Designing a minibinder for a DUF1203 domain-containing protein

How does a helical binder grip a surface made largely of loops? This site, on a DUF1203 domain-containing protein from Pseudomonadota, combines a short helical stretch with loops bearing hydrophobic side chains, charged groups and exposed backbone. A binder must cover nonpolar surface while compensating any polar group it takes away from water. Every structure and outcome here comes from prediction, and none has been measured.

The target sequence: MTYRINGLAPDPFLKFYGLSDAALAESGVIRYEVETCPGFPDRIGMKDIAPGENALLLNYEHLPVSSPYRSCHAIFVQEGADRAYDRVGVVPEVMTRRAIALRGVDERGFIVDADIAQGNEIEPLIHRLFENSAVDYIHAHHAHNAKHGCFSGLIERV

The starting binder, 86 residues long: GEDEELLEFARRLFRFLKEAVERGLSPEDMRREFAGDDMTEEEFHRRYASAHDFLKNNEEVRSQFSKRELNLFDVFFRMFDRLAEQ

Each trial makes substitutions in the binder and is compared with the incumbent, the best design so far.

Trial 1. We begin with N71L in the binder's fifth helix, where Asn71 only grazes the target's Tyr17. Predicted affinity is much higher, and this becomes the incumbent. Leu71 packs against target Tyr17 and Glu79, probably burying nonpolar surface that the small amide left uncovered.

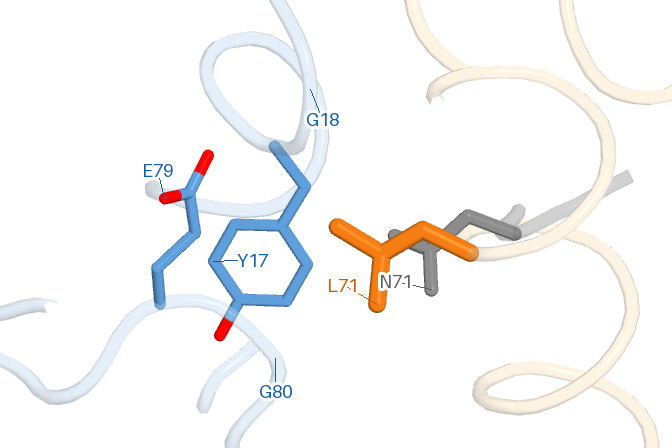
N71L beside target Tyr17, Gly18, Glu79 and Gly80, with the old side chain gray, the new one orange and target residues blue. The close-ups each come from a single predicted structure, whose polar contacts are dashed; the text goes by what most predictions agree on, which may be fewer bonds.

Trial 2. Next comes L71F+R82H. Leu71 rests on target Tyr17 and Glu79, while Arg82 salt-bridges target Asp82, hydrogen-bonds to its backbone and lies against target Arg83. The predicted effect is strongly negative. Phe71 additionally reaches Gly80, and His82 retains only the Arg83 contact. New contacts from binder Met79 to target Pro10 and binder Glu85 to Arg83 do not compensate. Either substitution could be responsible.

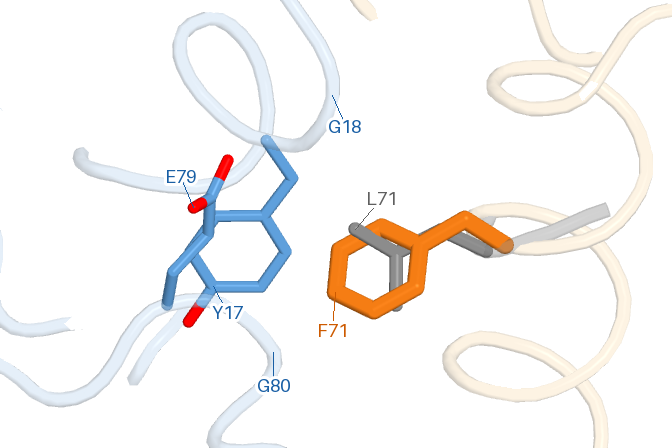
L71F with target Tyr17, Gly18, Glu79 and Gly80.

Trial 3. In K18E+P27K+E59P, only Pro27 starts with any steady approach to the target, brushing Asp11. Predicted affinity rises, and all three substitutions are carried forward. Lys27 forms a salt bridge with Asp11, while Glu18 and Pro59 make no lasting contact. The bridge is a tempting explanation, but this trial cannot assign credit.

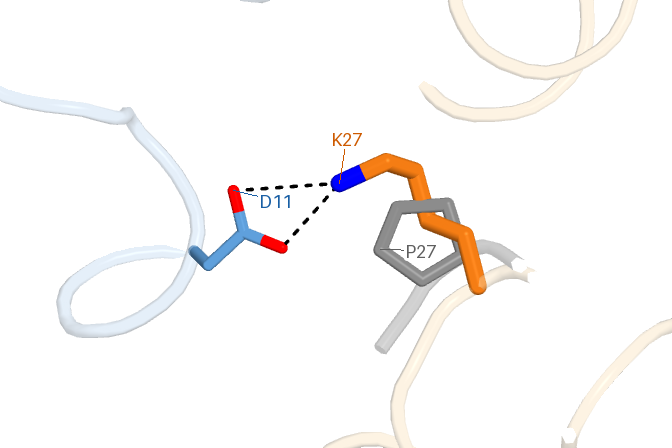
P27K with target Asp11.

Trial 4. V21T alters a first-helix valine that packs against target Leu14 and Lys15. Predicted affinity is lower. Threonine keeps both neighbors and has nearly the same shape, so the likely cost is a hydroxyl where a methyl met nonpolar surface.

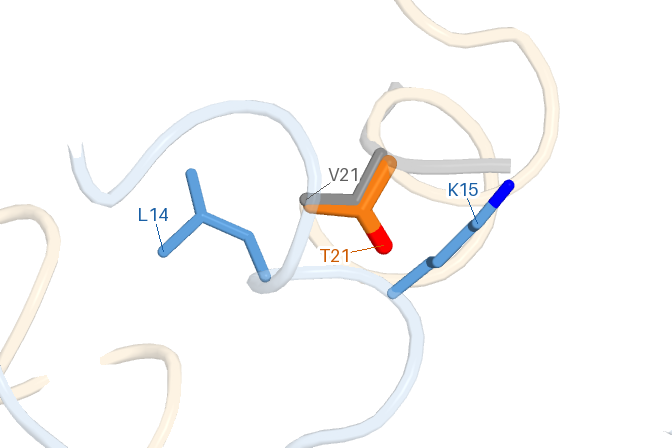
V21T with target Leu14 and Lys15.

Trial 5. V21S+L71I+R82Q changes the residues that meet target Leu14 and Lys15, Tyr17 and Glu79, and Asp82 and Arg83, respectively. Together they lower predicted affinity. Ser21 loses Lys15, Ile71 trades Glu79 for Gly80, and Gln82 hydrogen-bonds to Asp82 without pairing charges. Binder Lys27 also loses its bridge, although binder Met79 gains Pro10. Several of these losses could contribute.

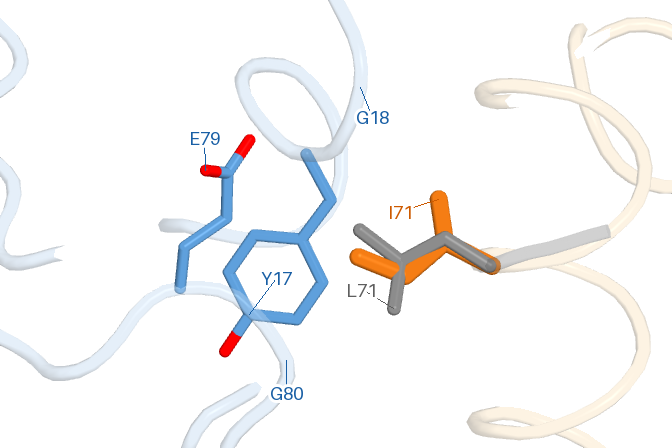
L71I with target Tyr17, Gly18, Glu79 and Gly80.

Trial 6. R68M replaces an arginine that hydrogen-bonds to the backbone of target Lys15 and Tyr17 and lies across Gly18 and Leu19. The predicted effect is sharply negative, and the binder can no longer be placed with confidence. Methionine is long and flexible but cannot donate side-chain hydrogen bonds, which suggests that those backbone bonds anchor the interface.

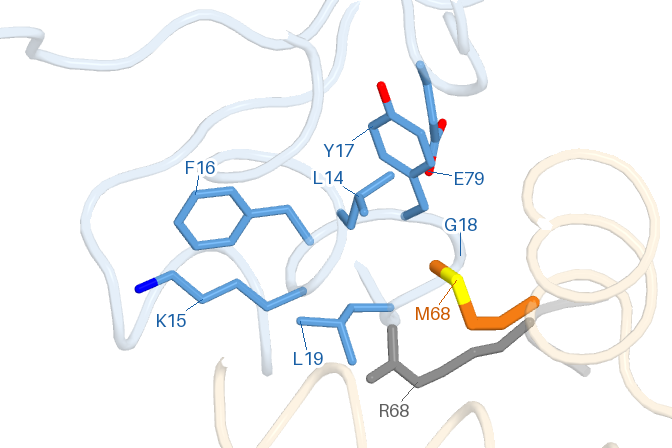
R68M laid onto the incumbent's pose, with target Leu14 through Leu19 and Glu79.

Trial 7. Now consider K27W+F76L+R78I. Lys27 pairs with target Asp11, Phe76 packs against target Leu14, and Arg78 both leans on and salt-bridges target Asp82. Predicted affinity falls. Trp27 finds no steady partner, Leu76 scarcely reaches Leu14, and Ile78 keeps only packing. Binder Met79 gains Pro10, while binder Arg82 stops packing against Asp82. Lost charge pairing is a plausible cause, though nothing is isolated.

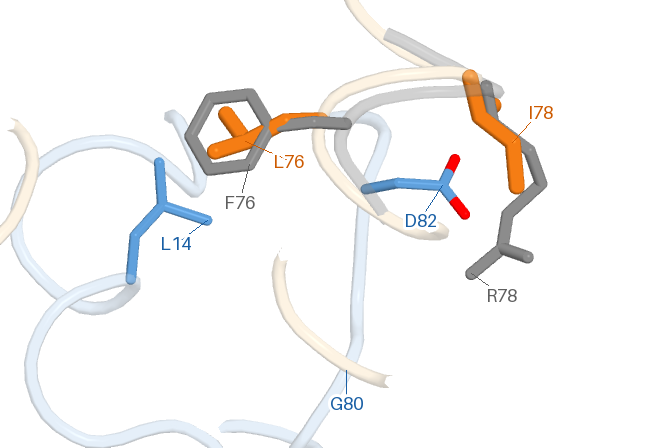
R78I and F76L with target Leu14, Gly80 and Asp82.

Trial 8. L71H+L72R+R82Q involves Leu71, which sits on target Tyr17 and Glu79, Leu72, which skims target Leu14 and Tyr17, and Arg82, a partner of target Asp82. Predicted affinity is far lower. No reliable pose emerges, so we cannot read new contacts. Polar groups in place of adjacent leucines may be costly to bury.

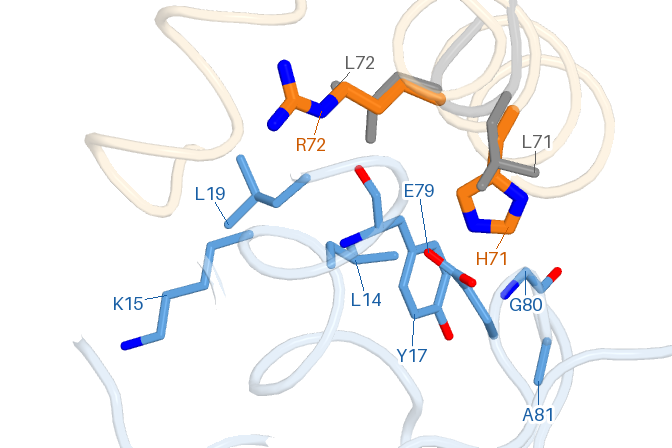
L71H and L72R laid onto the incumbent's pose, with target Leu14, Lys15, Tyr17, Leu19 and Glu79 through Ala81.

Trial 9. R78M changes just the arginine that packs and pairs with target Asp82. The predicted effect is negative. Met78 still lies against Asp82 but forms no salt bridge, so packing alone appears insufficient here.

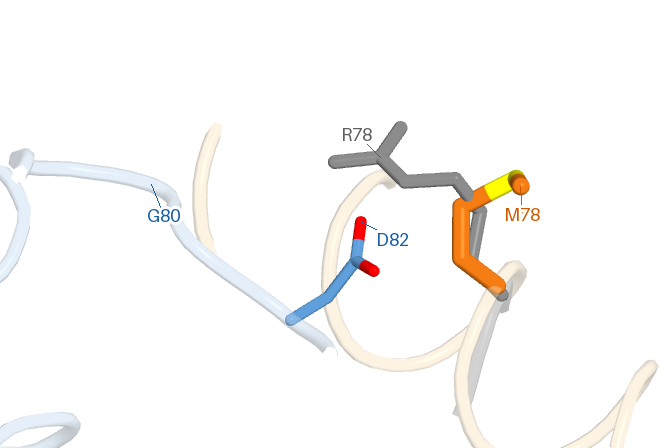
R78M with target Gly80 and Asp82.

Trial 10. With L72Q, we replace a leucine in only light contact with target Leu14 and Tyr17. Predicted affinity drops, even though Gln72 hydrogen-bonds to the backbone of both. Perhaps these bonds do not repay the cost of taking an amide out of water, or the leucine helps support the binder's own fold.

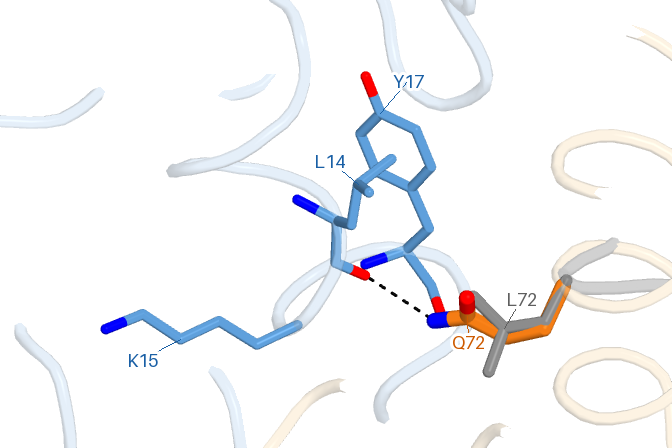
L72Q with target Leu14, Lys15 and Tyr17.

Trial 11. K27P restores the original proline in place of the lysine paired with target Asp11. Predicted affinity is essentially unchanged, and the incumbent keeps Lys27. Pro27 makes only glancing contact with Asp11, so the bridge seems dispensable. The gain in trial 3 may owe more to Glu18 or Pro59, for reasons the contacts do not reveal.

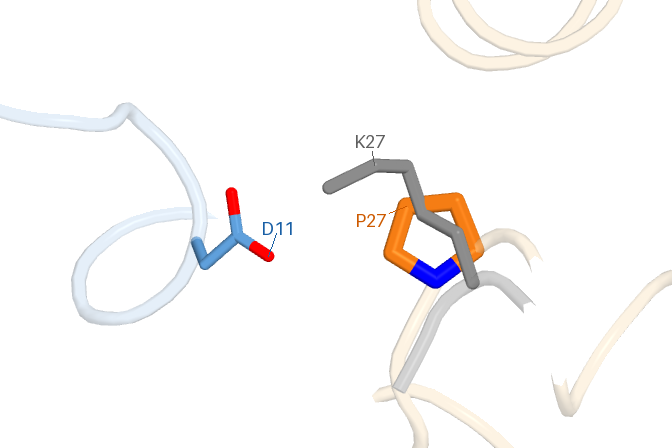
K27P with target Asp11.

Trial 12. L71N is another reversion, at the leucine lying against target Tyr17 and Glu79. The predicted effect is large and negative, with no dependable pose. This mirrors trial 1 and supports the inference that nonpolar packing here steadies the complex.

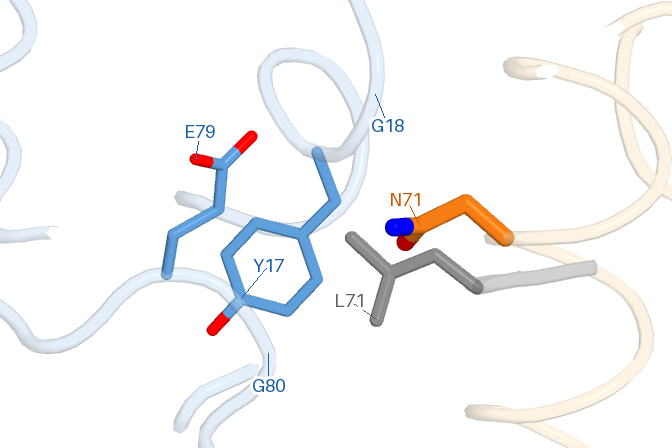
L71N with target Tyr17, Gly18, Glu79 and Gly80.

Trial 13. L71F now comes alone, again replacing the leucine on target Tyr17 and Glu79. Predicted affinity is much lower. Phe71 keeps those neighbors and adds Gly18 and Gly80, so more contact need not mean a better fit. The rigid ring may be too bulky between these loops, and it could account for trial 2 without R82H.

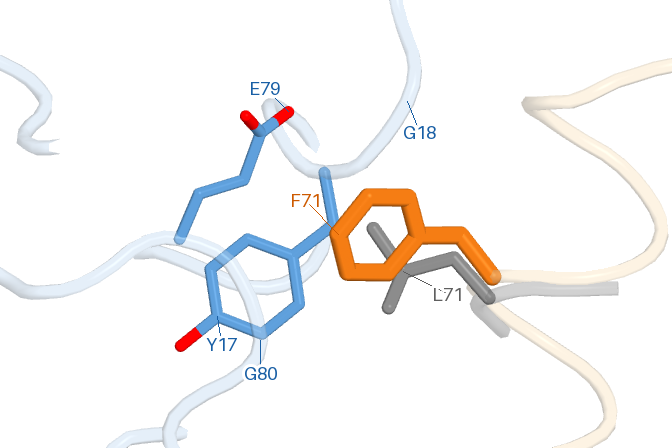
L71F with target Tyr17, Gly18, Glu79 and Gly80.

Trial 14. In V21A+R68L+L72V, Val21 starts against target Leu14 and Lys15, Arg68 bonds to the target backbone, and Leu72 grazes target Leu14 and Tyr17. Predicted affinity falls steeply, and the binder's placement becomes uncertain. Given trial 6, losing Arg68 may be enough, though the two smaller side chains could also contribute.

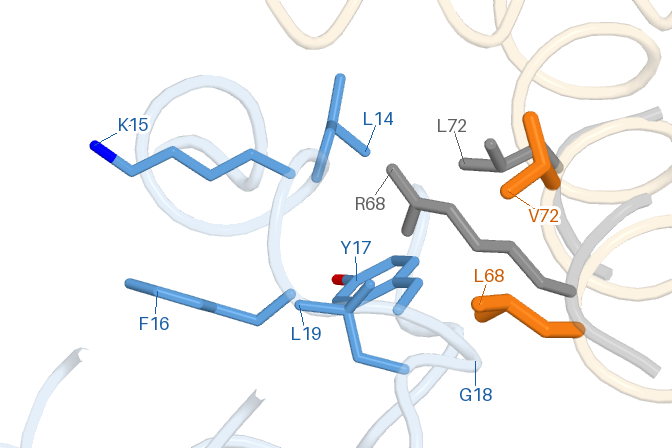
R68L and L72V laid onto the incumbent's pose, with target Leu14 through Leu19.

Trial 15. R78S returns to the arginine that salt-bridges target Asp82. The result is lower predicted affinity. Ser78 touches and hydrogen-bonds to Asp82, while binder Arg82 loses its packing there. Isoleucine, methionine and serine all lack arginine's charge, which is probably what this position needs.

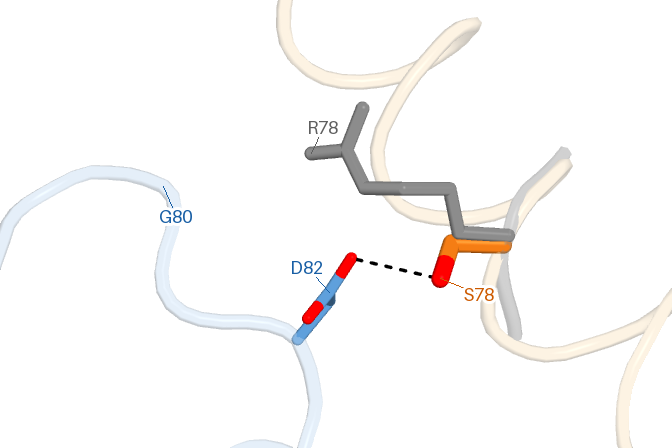
R78S with target Gly80 and Asp82.

Trial 16. E5R+F76N combines Glu5, which has no steady target contact, with Phe76, which rests on target Leu14. The predicted effect is positive, and both substitutions enter the incumbent. Arg5 remains out of steady contact, Asn76 hardly meets Leu14, and binder Met79 gains target Pro10. That contact also appears in trials 2, 5 and 7, so the contacts do not explain the improvement, and neither substitution can claim it alone.

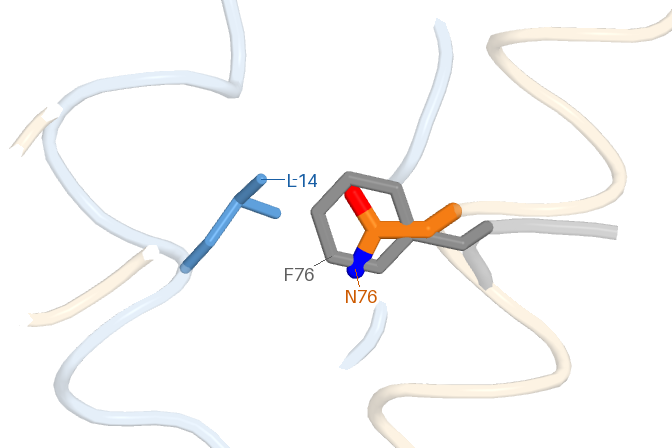
F76N with target Leu14.

Trial 17. L71N is tried in this new background, where Leu71 still meets target Tyr17 and Glu79. Predicted affinity is again far lower, and no pose is trustworthy. The apparent need for leucine's packing persists with Arg5 and Asn76 present.

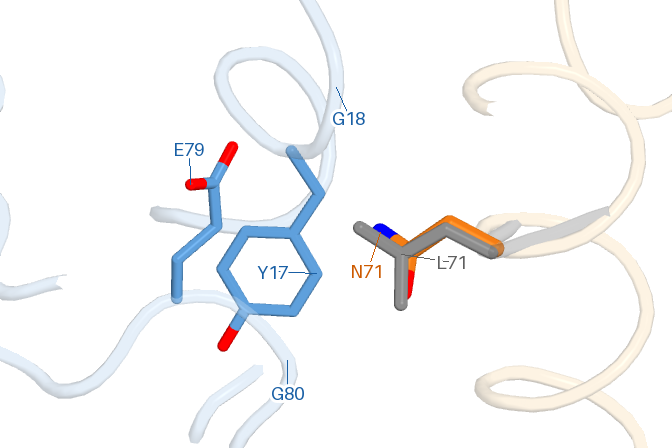
L71N laid onto the incumbent's pose, with target Tyr17, Gly18, Glu79 and Gly80.

Trial 18. L71E+V75L changes that same leucine together with Val75, which packs against target Tyr17, Gly80 and Asp82. The predicted effect is strongly negative, leaving no credible pose. Glu71 would bring negative charge near target Glu79, and Leu75 might crowd the loop, but their effects cannot be separated.

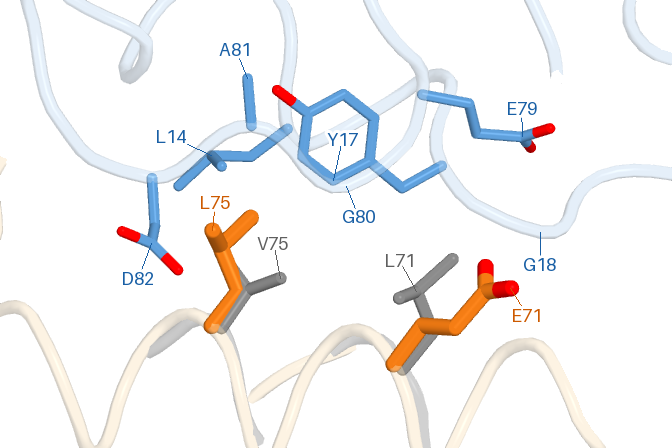
V75L and L71E laid onto the incumbent's pose, with target Leu14, Tyr17, Gly18 and Glu79 through Asp82.

The best design overall comes from trial 16 and carries E5R+K18E+P27K+E59P+N71L+F76N. Its interface is modelled with confidence, and its predicted affinity is far above that of the start.

The final sequence: GEDERLLEFARRLFRFLEEAVERGLSKEDMRREFAGDDMTEEEFHRRYASAHDFLKNNPEVRSQFSKRELLLFDVNFRMFDRLAEQ

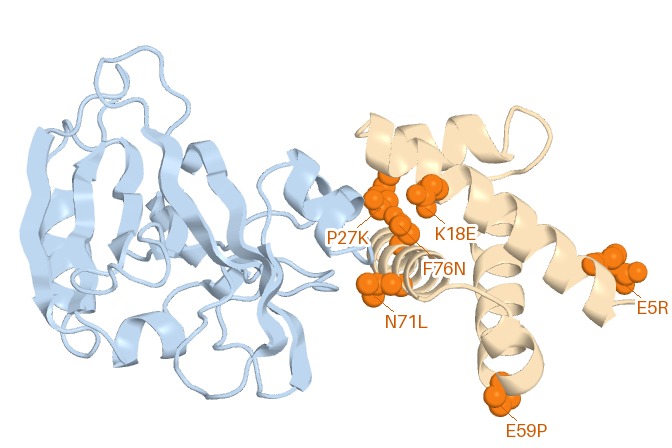
The final complex, with the target pale blue, the binder pale orange and side chains that differ from the start shown as orange spheres.

So what does this target want? The predictions favor a nonpolar center supported by arginines, mostly on the binder's fifth helix. Position 71 prefers leucine, a medium-sized aliphatic side chain, against target Tyr17 and Glu79. Position 68 prefers arginine, which can hydrogen-bond to the backbone of target Lys15 and Tyr17, and position 78 prefers its positive charge beside target Asp82. Val21 is best kept nonpolar against target Leu14 and Lys15, and Leu72 is worth keeping despite its light contact. Binder Val75, Met79 and Arg82 complete the interface around Asp82, although none is tested alone.

The predictions argue against a bulky ring or polar group at binder position 71, polar replacements at 21 and 72, and neutral residues at 68 and 78. They require neither the Lys27 salt bridge nor an aromatic residue at 76, and they give no reason to add a contact for its own sake.